# Fitting a minibinder to an ABM domain protein from Bacilli

The starting design was a 90-residue minibinder that sat against its target, an ABM domain-containing protein from Bacilli, using mainly a strand and a helix.

Target sequence: MIRVDFLYKVKTSDLPQMMKKFEESIQAEFQSTPSNVKIEMAFYKENETTLISLNIYYNSEKDYELRTKFERSQQGWLNIWFKENDIFELVSQNVFFVQ

Starting design: MIVASASSSSKYFYFSFDKKEAKKHSKKFAKDLKKEIKKFFKGRGKDEEVEEIFKLAAELEKVDDDEEIESYLVKLMIAVFRYFAALLMQ

Predicted starting complex, target first:
Amino acid sequence: MIRVDFLYKVKTSDLPQMMKKFEESIQAEFQSTPSNVKIEMAFYKENETTLISLNIYYNSEKDYELRTKFERSQQGWLNIWFKENDIFELVSQNVFFVQ
Amino acid sequence: MIVASASSSSKYFYFSFDKKEAKKHSKKFAKDLKKEIKKFFKGRGKDEEVEEIFKLAAELEKVDDDEEIESYLVKLMIAVFRYFAALLMQ
Repeated sequence: MIRVDFLYKVKTSDLPQMMKKFEESIQAEFQSTPSNVKIEMAFYKENETTLISLNIYYNSEKDYELRTKFERSQQGWLNIWFKENDIFELVSQNVFFVQ
Repeated sequence: MIVASASSSSKYFYFSFDKKEAKKHSKKFAKDLKKEIKKFFKGRGKDEEVEEIFKLAAELEKVDDDEEIESYLVKLMIAVFRYFAALLMQ
């Protein structure tokens, strides 16, 4: 089992737009098997900015790679997450092997 | 299945969603989520985001099809995230 940890930084006033990105991301066109088995999300507000920790669990690194390839093959996914000068900064992304 | 927590200062919110277990026990998950949201936000009144969570939880209790169950589960997850985001903006 692996955990993929995403850390985002966003202006607190842009949180509604950030939540809209997550909402768009769950549309049927972006769903595939195998999928994740668990999600953790945490918010931490630092004045006018908010950190968003998103941890996504997959049964294997292969499951994560297949899912990511499927998502990134689609222009709609790229339009959500890979815009220039978007509202968020991806501070870090790390893969951990977990029990 | 589900863990939610917050700091007393309302600067920190955490949500854990075990999708595999929630699909297996979706009606229990819906009931437990409603209970946790009520407990977690006791005394904060009703707002639009809480009403959406309860609406989606009620729909999840009615469905038996695996694809519909998964669809409502991810919608519920997003509704909780939106509620936490709204609390941080206050």

All structures and binding effects here were computed, and it would take experiments to confirm them.

The binder's strand 2 paired with a target strand, with backbone hydrogen bonds running from binder Lys11, Phe13, Phe15 and Phe17 to target Lys45, Phe43, Met41 and Ile39, respectively. The beginning of binder helix 1 extended the pairing to target Val37. Binder helix 4 lay across both that target strand and the target helix carrying Leu15, Met19, Phe22, Glu23 and Ile26.

## The paired strand and the helix beside it

Trial 1, D18Y in strand 2, was predicted to weaken affinity for the target. Binder Asp18 had only grazed target Val37 and Lys38, whereas the tyrosine rested against both. Contacts also shifted elsewhere, with helix 4 losing some to target Leu15 and Met19 and gaining others. The cause was unclear, but more local contact did not make a better design.

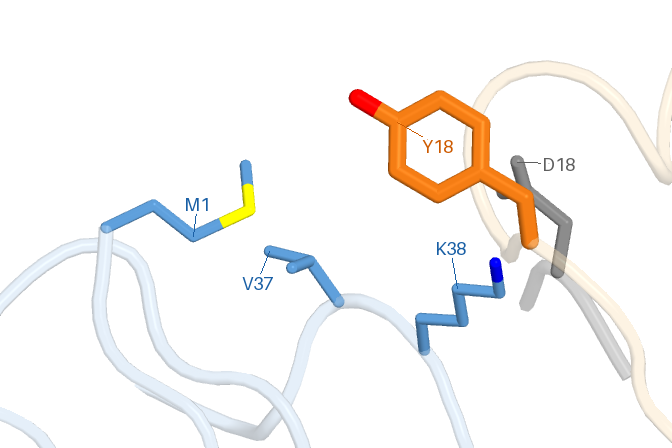
D18Y near target Met1, Val37 and Lys38, with the old side chain in gray, the new one in orange and target residues in blue. Dashes in these pictures mark polar contacts in a single prediction; only those that persist from model to model count as bonds in the text.

In trial 2, given M89D at the end of helix 4, the binder was predicted to bind worse. Methionine had lain against target Ser13, Leu15 and Pro16, while aspartate only brushed Thr12, Ser13 and Pro16. A short, charged side chain was probably a poor cover for this partly nonpolar patch.

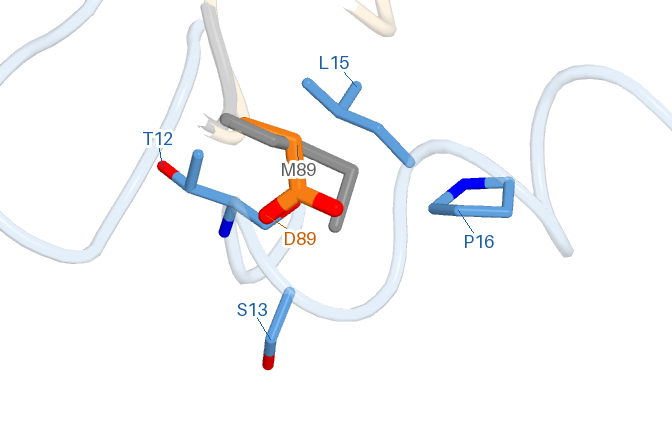
M89D with target Thr12, Ser13, Leu15 and Pro16.

In the F15L variant of trial 3, predicted recognition of the target was poorer than in the best design so far. This strand 2 position kept its backbone hydrogen bond to target Met41, although binder Lys19 lost its bond to target Ser35. The ring may have provided support that leucine could not.

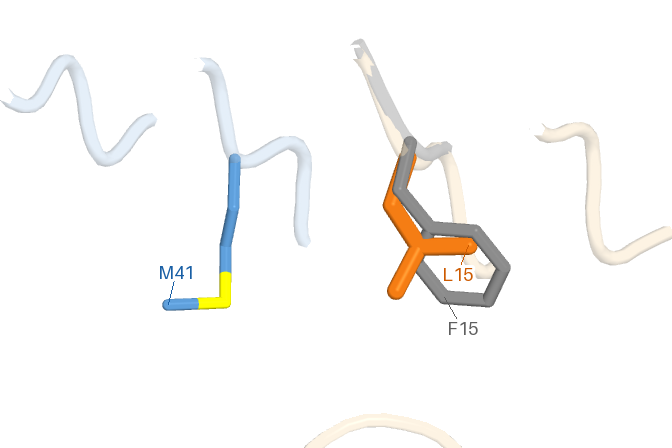
F15L beside target Met41.

The computed effect of I78V in trial 4, judged against the best design so far, was about neutral. Valine reached the same target residues from helix 4 as isoleucine had: Phe22, Glu23 and Ile26. Isoleucine's extra carbon seemed dispensable, and with no clear gain it stayed.

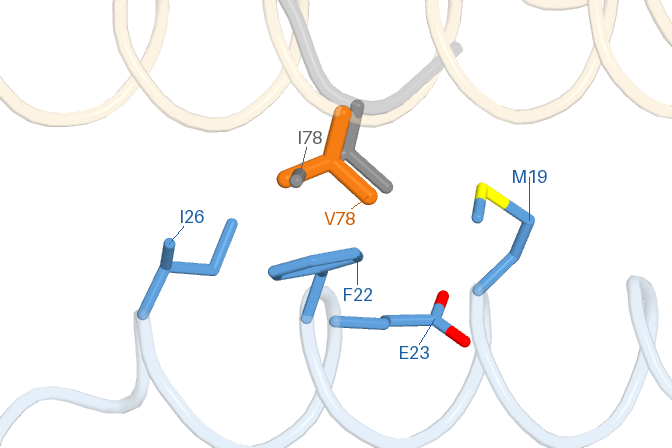
I78V with target Met19, Phe22, Glu23 and Ile26.

Trial 5, F84Y in helix 4, lowered the predicted affinity. Binder Phe84 had leaned on target Phe43, but the tyrosine found no consistent partner on the target. The added hydroxyl may have been hard to accommodate in nonpolar surroundings, displacing the ring.

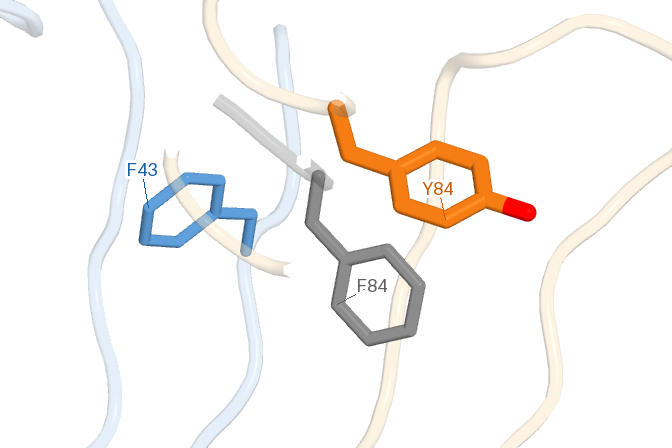
F84Y beside target Phe43.

## Around target Glu40, Met41 and Ile26

With Y14H in trial 6, the binder was expected to bind worse. Tyr14, on strand 2, had both hydrogen-bonded to target Glu40 and lain against it. Histidine did neither and touched target Ala42 instead, suggesting that the shorter side chain could not replace tyrosine's reach to the carboxylate.

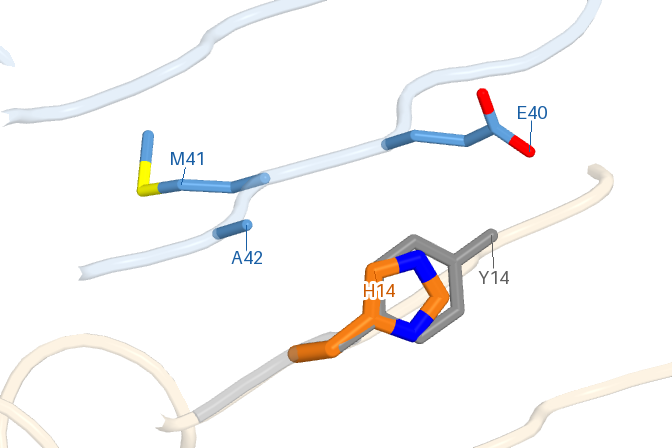
Y14H with target Glu40, Met41 and Ala42.

For K75Y in trial 7, modelled recognition fell below that of the best design so far. The helix 4 lysine had hardly met target Ile26, and tyrosine settled against it, while the bond from binder Lys19 to target Ser35 disappeared. As at position 18, a new aromatic contact did not pay off, for no obvious reason.

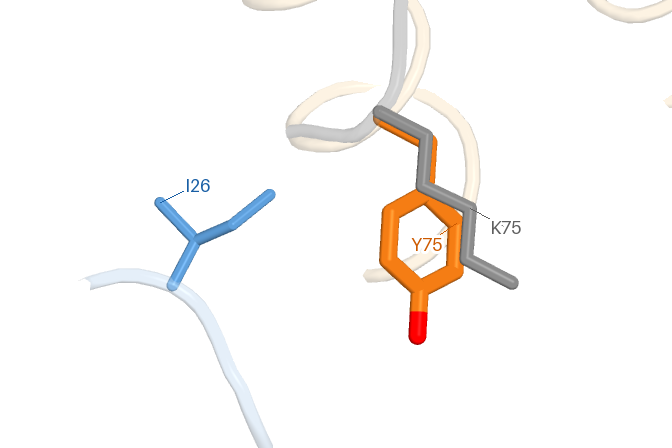
K75Y beside target Ile26.

The predicted effect of I78F in trial 8 was a large reduction in binding. Phenylalanine still met target Phe22, Glu23 and Ile26, but its helix 4 neighbours suffered: Met77 lost target Ile39, and Arg82 lost target Met19. Binder Tyr14 also stopped resting against target Glu40. The ring was probably too bulky, disturbing how the helix seated.

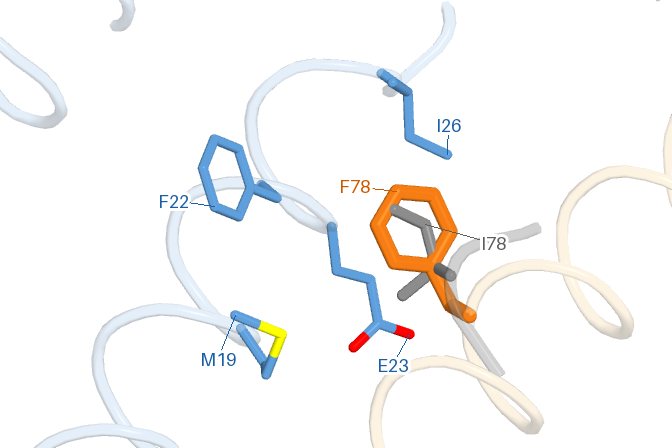
I78F with target Met19, Phe22, Glu23 and Ile26.

Trial 9, F15M, weakened the computed affinity. The backbone bond to target Met41 survived again, and this time no contact was lost, so the contacts did not explain the result. Since both leucine and methionine fell short, the flat, rigid ring of binder Phe15 may have mattered for holding strand 2 in shape.

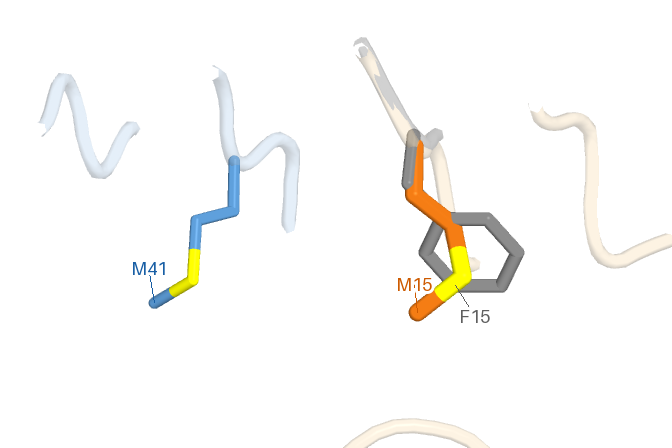
F15M beside target Met41.

Given F81L in trial 10, the binder was predicted to bind worse. Phe81, in helix 4, had contacted target Met41, and leucine contacted both Met41 and Phe43. Binder Lys19 gained a hydrogen bond to target Asn36, while binder Met89 lost touch with target Leu15. These changes offered no clear explanation, though leucine's branched shape may have fitted poorly. The starting design remained the best design so far.

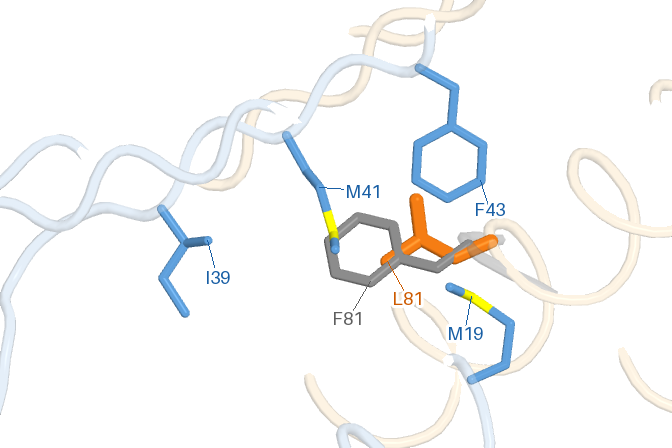
F81L with target Met19, Ile39, Met41 and Phe43.

## The beginning of strand 2 and the face of helix 4

In the K11T variant of trial 11, predicted recognition improved over the best design so far. Threonine kept the backbone hydrogen bond to target Lys45. Nearby, binder Ser10 gained contact with target Tyr44, and binder Tyr12 and Tyr14 with target Ala42, although binder Met89 lost target Leu15.

Threonine branches close to the backbone and favors strand geometry, so it may have steadied the pairing. Removing a positive charge opposite a target lysine could also have helped. K11T was carried forward.

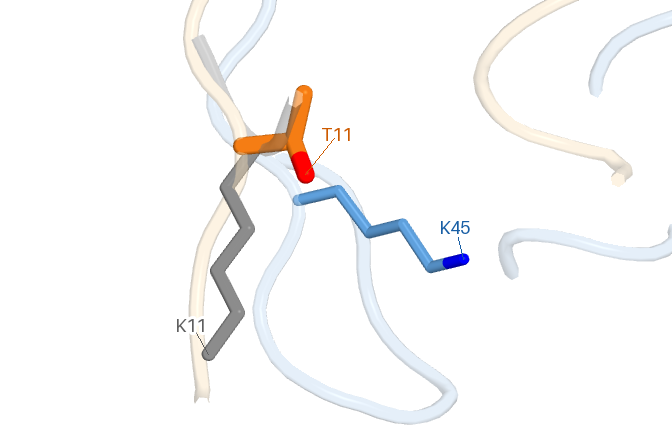
K11T beside target Lys45.

The computed effect of F84A in trial 12, against this new best design so far, was a large drop in binding. Alanine still touched target Phe43, but a methyl group covers far less surface than a ring. Other contacts rearranged, with binder Ile78 losing target Phe22 and binder Tyr14 losing target Ala42. Together with F84Y, this suggested that the site needed a large side chain with no polar tip.

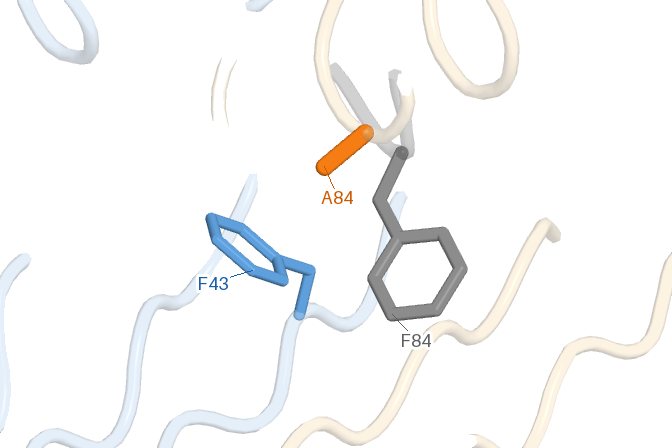
F84A beside target Phe43.

Trial 13 retried I78V, now alongside Thr11, and left predicted affinity about where it was. Valine again preserved the contacts with target Phe22, Glu23 and Ile26, supporting the idea that either compact, branched side chain fitted. Ile78 was retained.

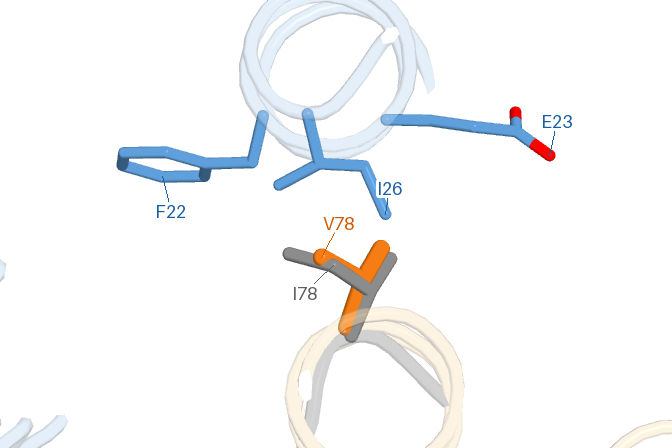
I78V with target Phe22, Glu23 and Ile26.

With F81A in trial 14, the binder was expected to bind better. Alanine touched target Met41 and Phe43, where phenylalanine had touched only Met41. Along strand 2, binder Phe15 now rested against target Met41 and binder Ser16 against target Glu40. Binder Lys19 swapped its hydrogen bond to target Ser35 for one to Asn36.

Leucine at position 81, tested before K11T, had also gained the Phe43 and Asn36 contacts yet fared worse, so those alone were unlikely to be the reason. More plausibly, a much smaller side chain let the helix and strand settle closer to the target. F81A joined K11T in the best design so far.

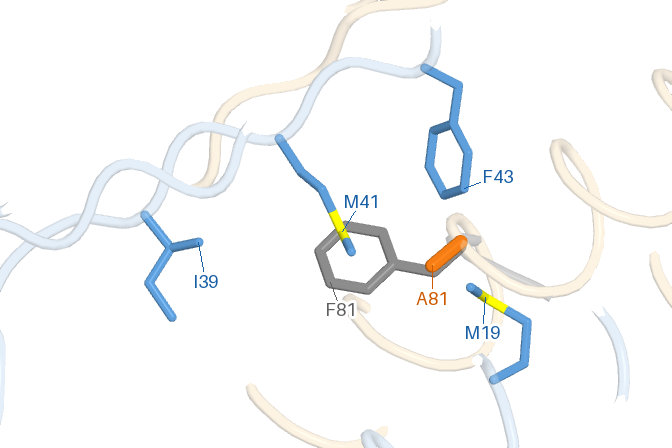
F81A with target Met19, Ile39, Met41 and Phe43.

In the L88I variant of trial 15, modelled recognition roughly equalled that of the best design so far. From late in helix 4, isoleucine kept leucine's contacts with target Leu15, Phe43 and Lys45, including the backbone hydrogen bond to Lys45, though binder Ala81 lost target Met41. The site apparently tolerated either branching pattern, and Leu88 stayed.

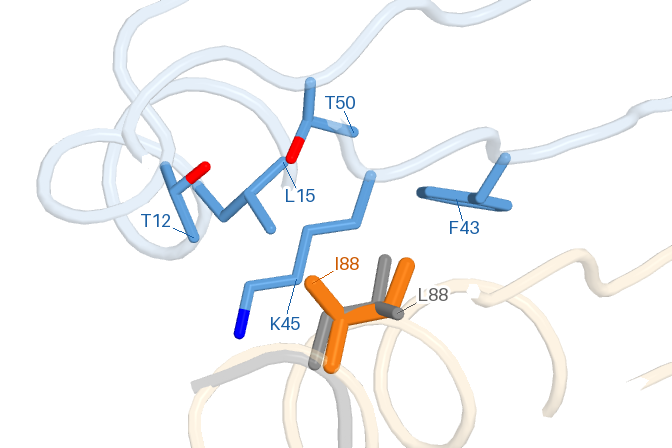
L88I with target Thr12, Leu15, Phe43, Lys45 and Thr50.

The predicted effect of I78F in trial 16, now with Thr11 and Ala81 present, was again a large reduction in binding. The ring kept target Phe22 and Ile26 but traded Glu23 for Met41. Binder Ala81 lost its own contact with Met41, and binder Ser16 lost target Glu40. Even with space freed a helical turn away, phenylalanine seemed too large, and the edit was not kept.

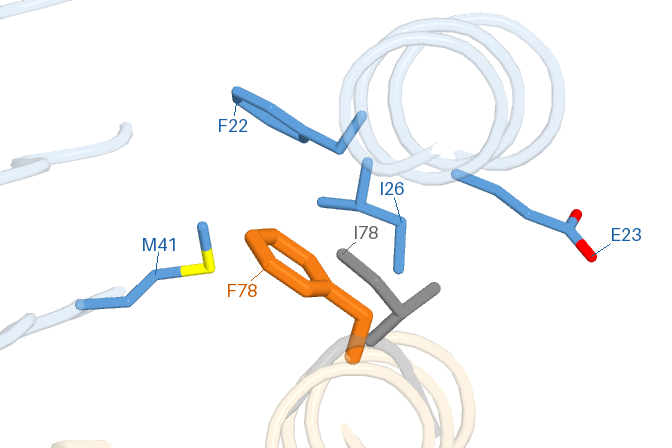
I78F with target Phe22, Glu23, Ile26 and Met41.

## The complete interface

The best design overall carried K11T and F81A. It was predicted to bind far better than the starting design, and its interface was modelled with confidence.

Final design: MIVASASSSSTYFYFSFDKKEAKKHSKKFAKDLKKEIKKFFKGRGKDEEVEEIFKLAAELEKVDDDEEIESYLVKLMIAVARYFAALLMQ

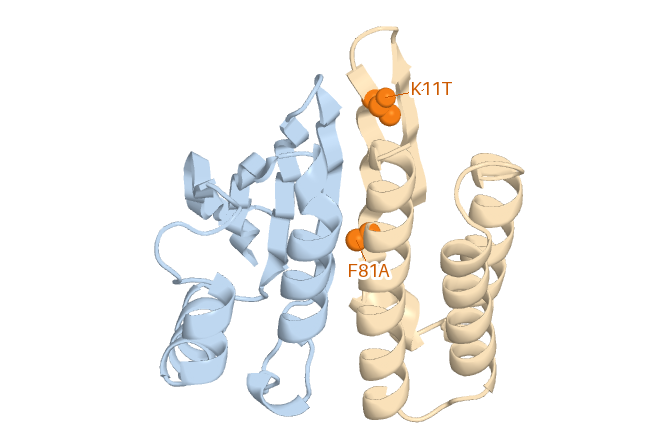
The final complex, with the target in pale blue, the binder in pale orange and the side chains that differ from the start as orange spheres.

## What this target wants from a binder

The predictions favored a strand paired through its backbone with target Ile39 to Lys45, extended by binder Lys19 at target Asn36 and Val37. On that strand, they preferred threonine to lysine at binder position 11, tyrosine to histidine at 14 for reaching target Glu40, and phenylalanine to leucine or methionine at 15.

On helix 4, they favored nonpolar side chains sized to each spot: isoleucine or valine at 78 against target Phe22 and Ile26, a small alanine at 81 over Met41 and Phe43, and a full phenylalanine at 84 against Phe43. Leucine or isoleucine suited 88, between target Leu15, Phe43 and Lys45, and methionine suited 89, near target Pro16.

They argued most strongly against crowding binder position 78 with phenylalanine or hollowing out 84 with alanine. They also disfavored leucine at 81, a hydroxyl on the ring at 84, aspartate at 89, and tyrosine at the lightly engaged positions 18 and 75, where extra contact came with weaker predicted binding.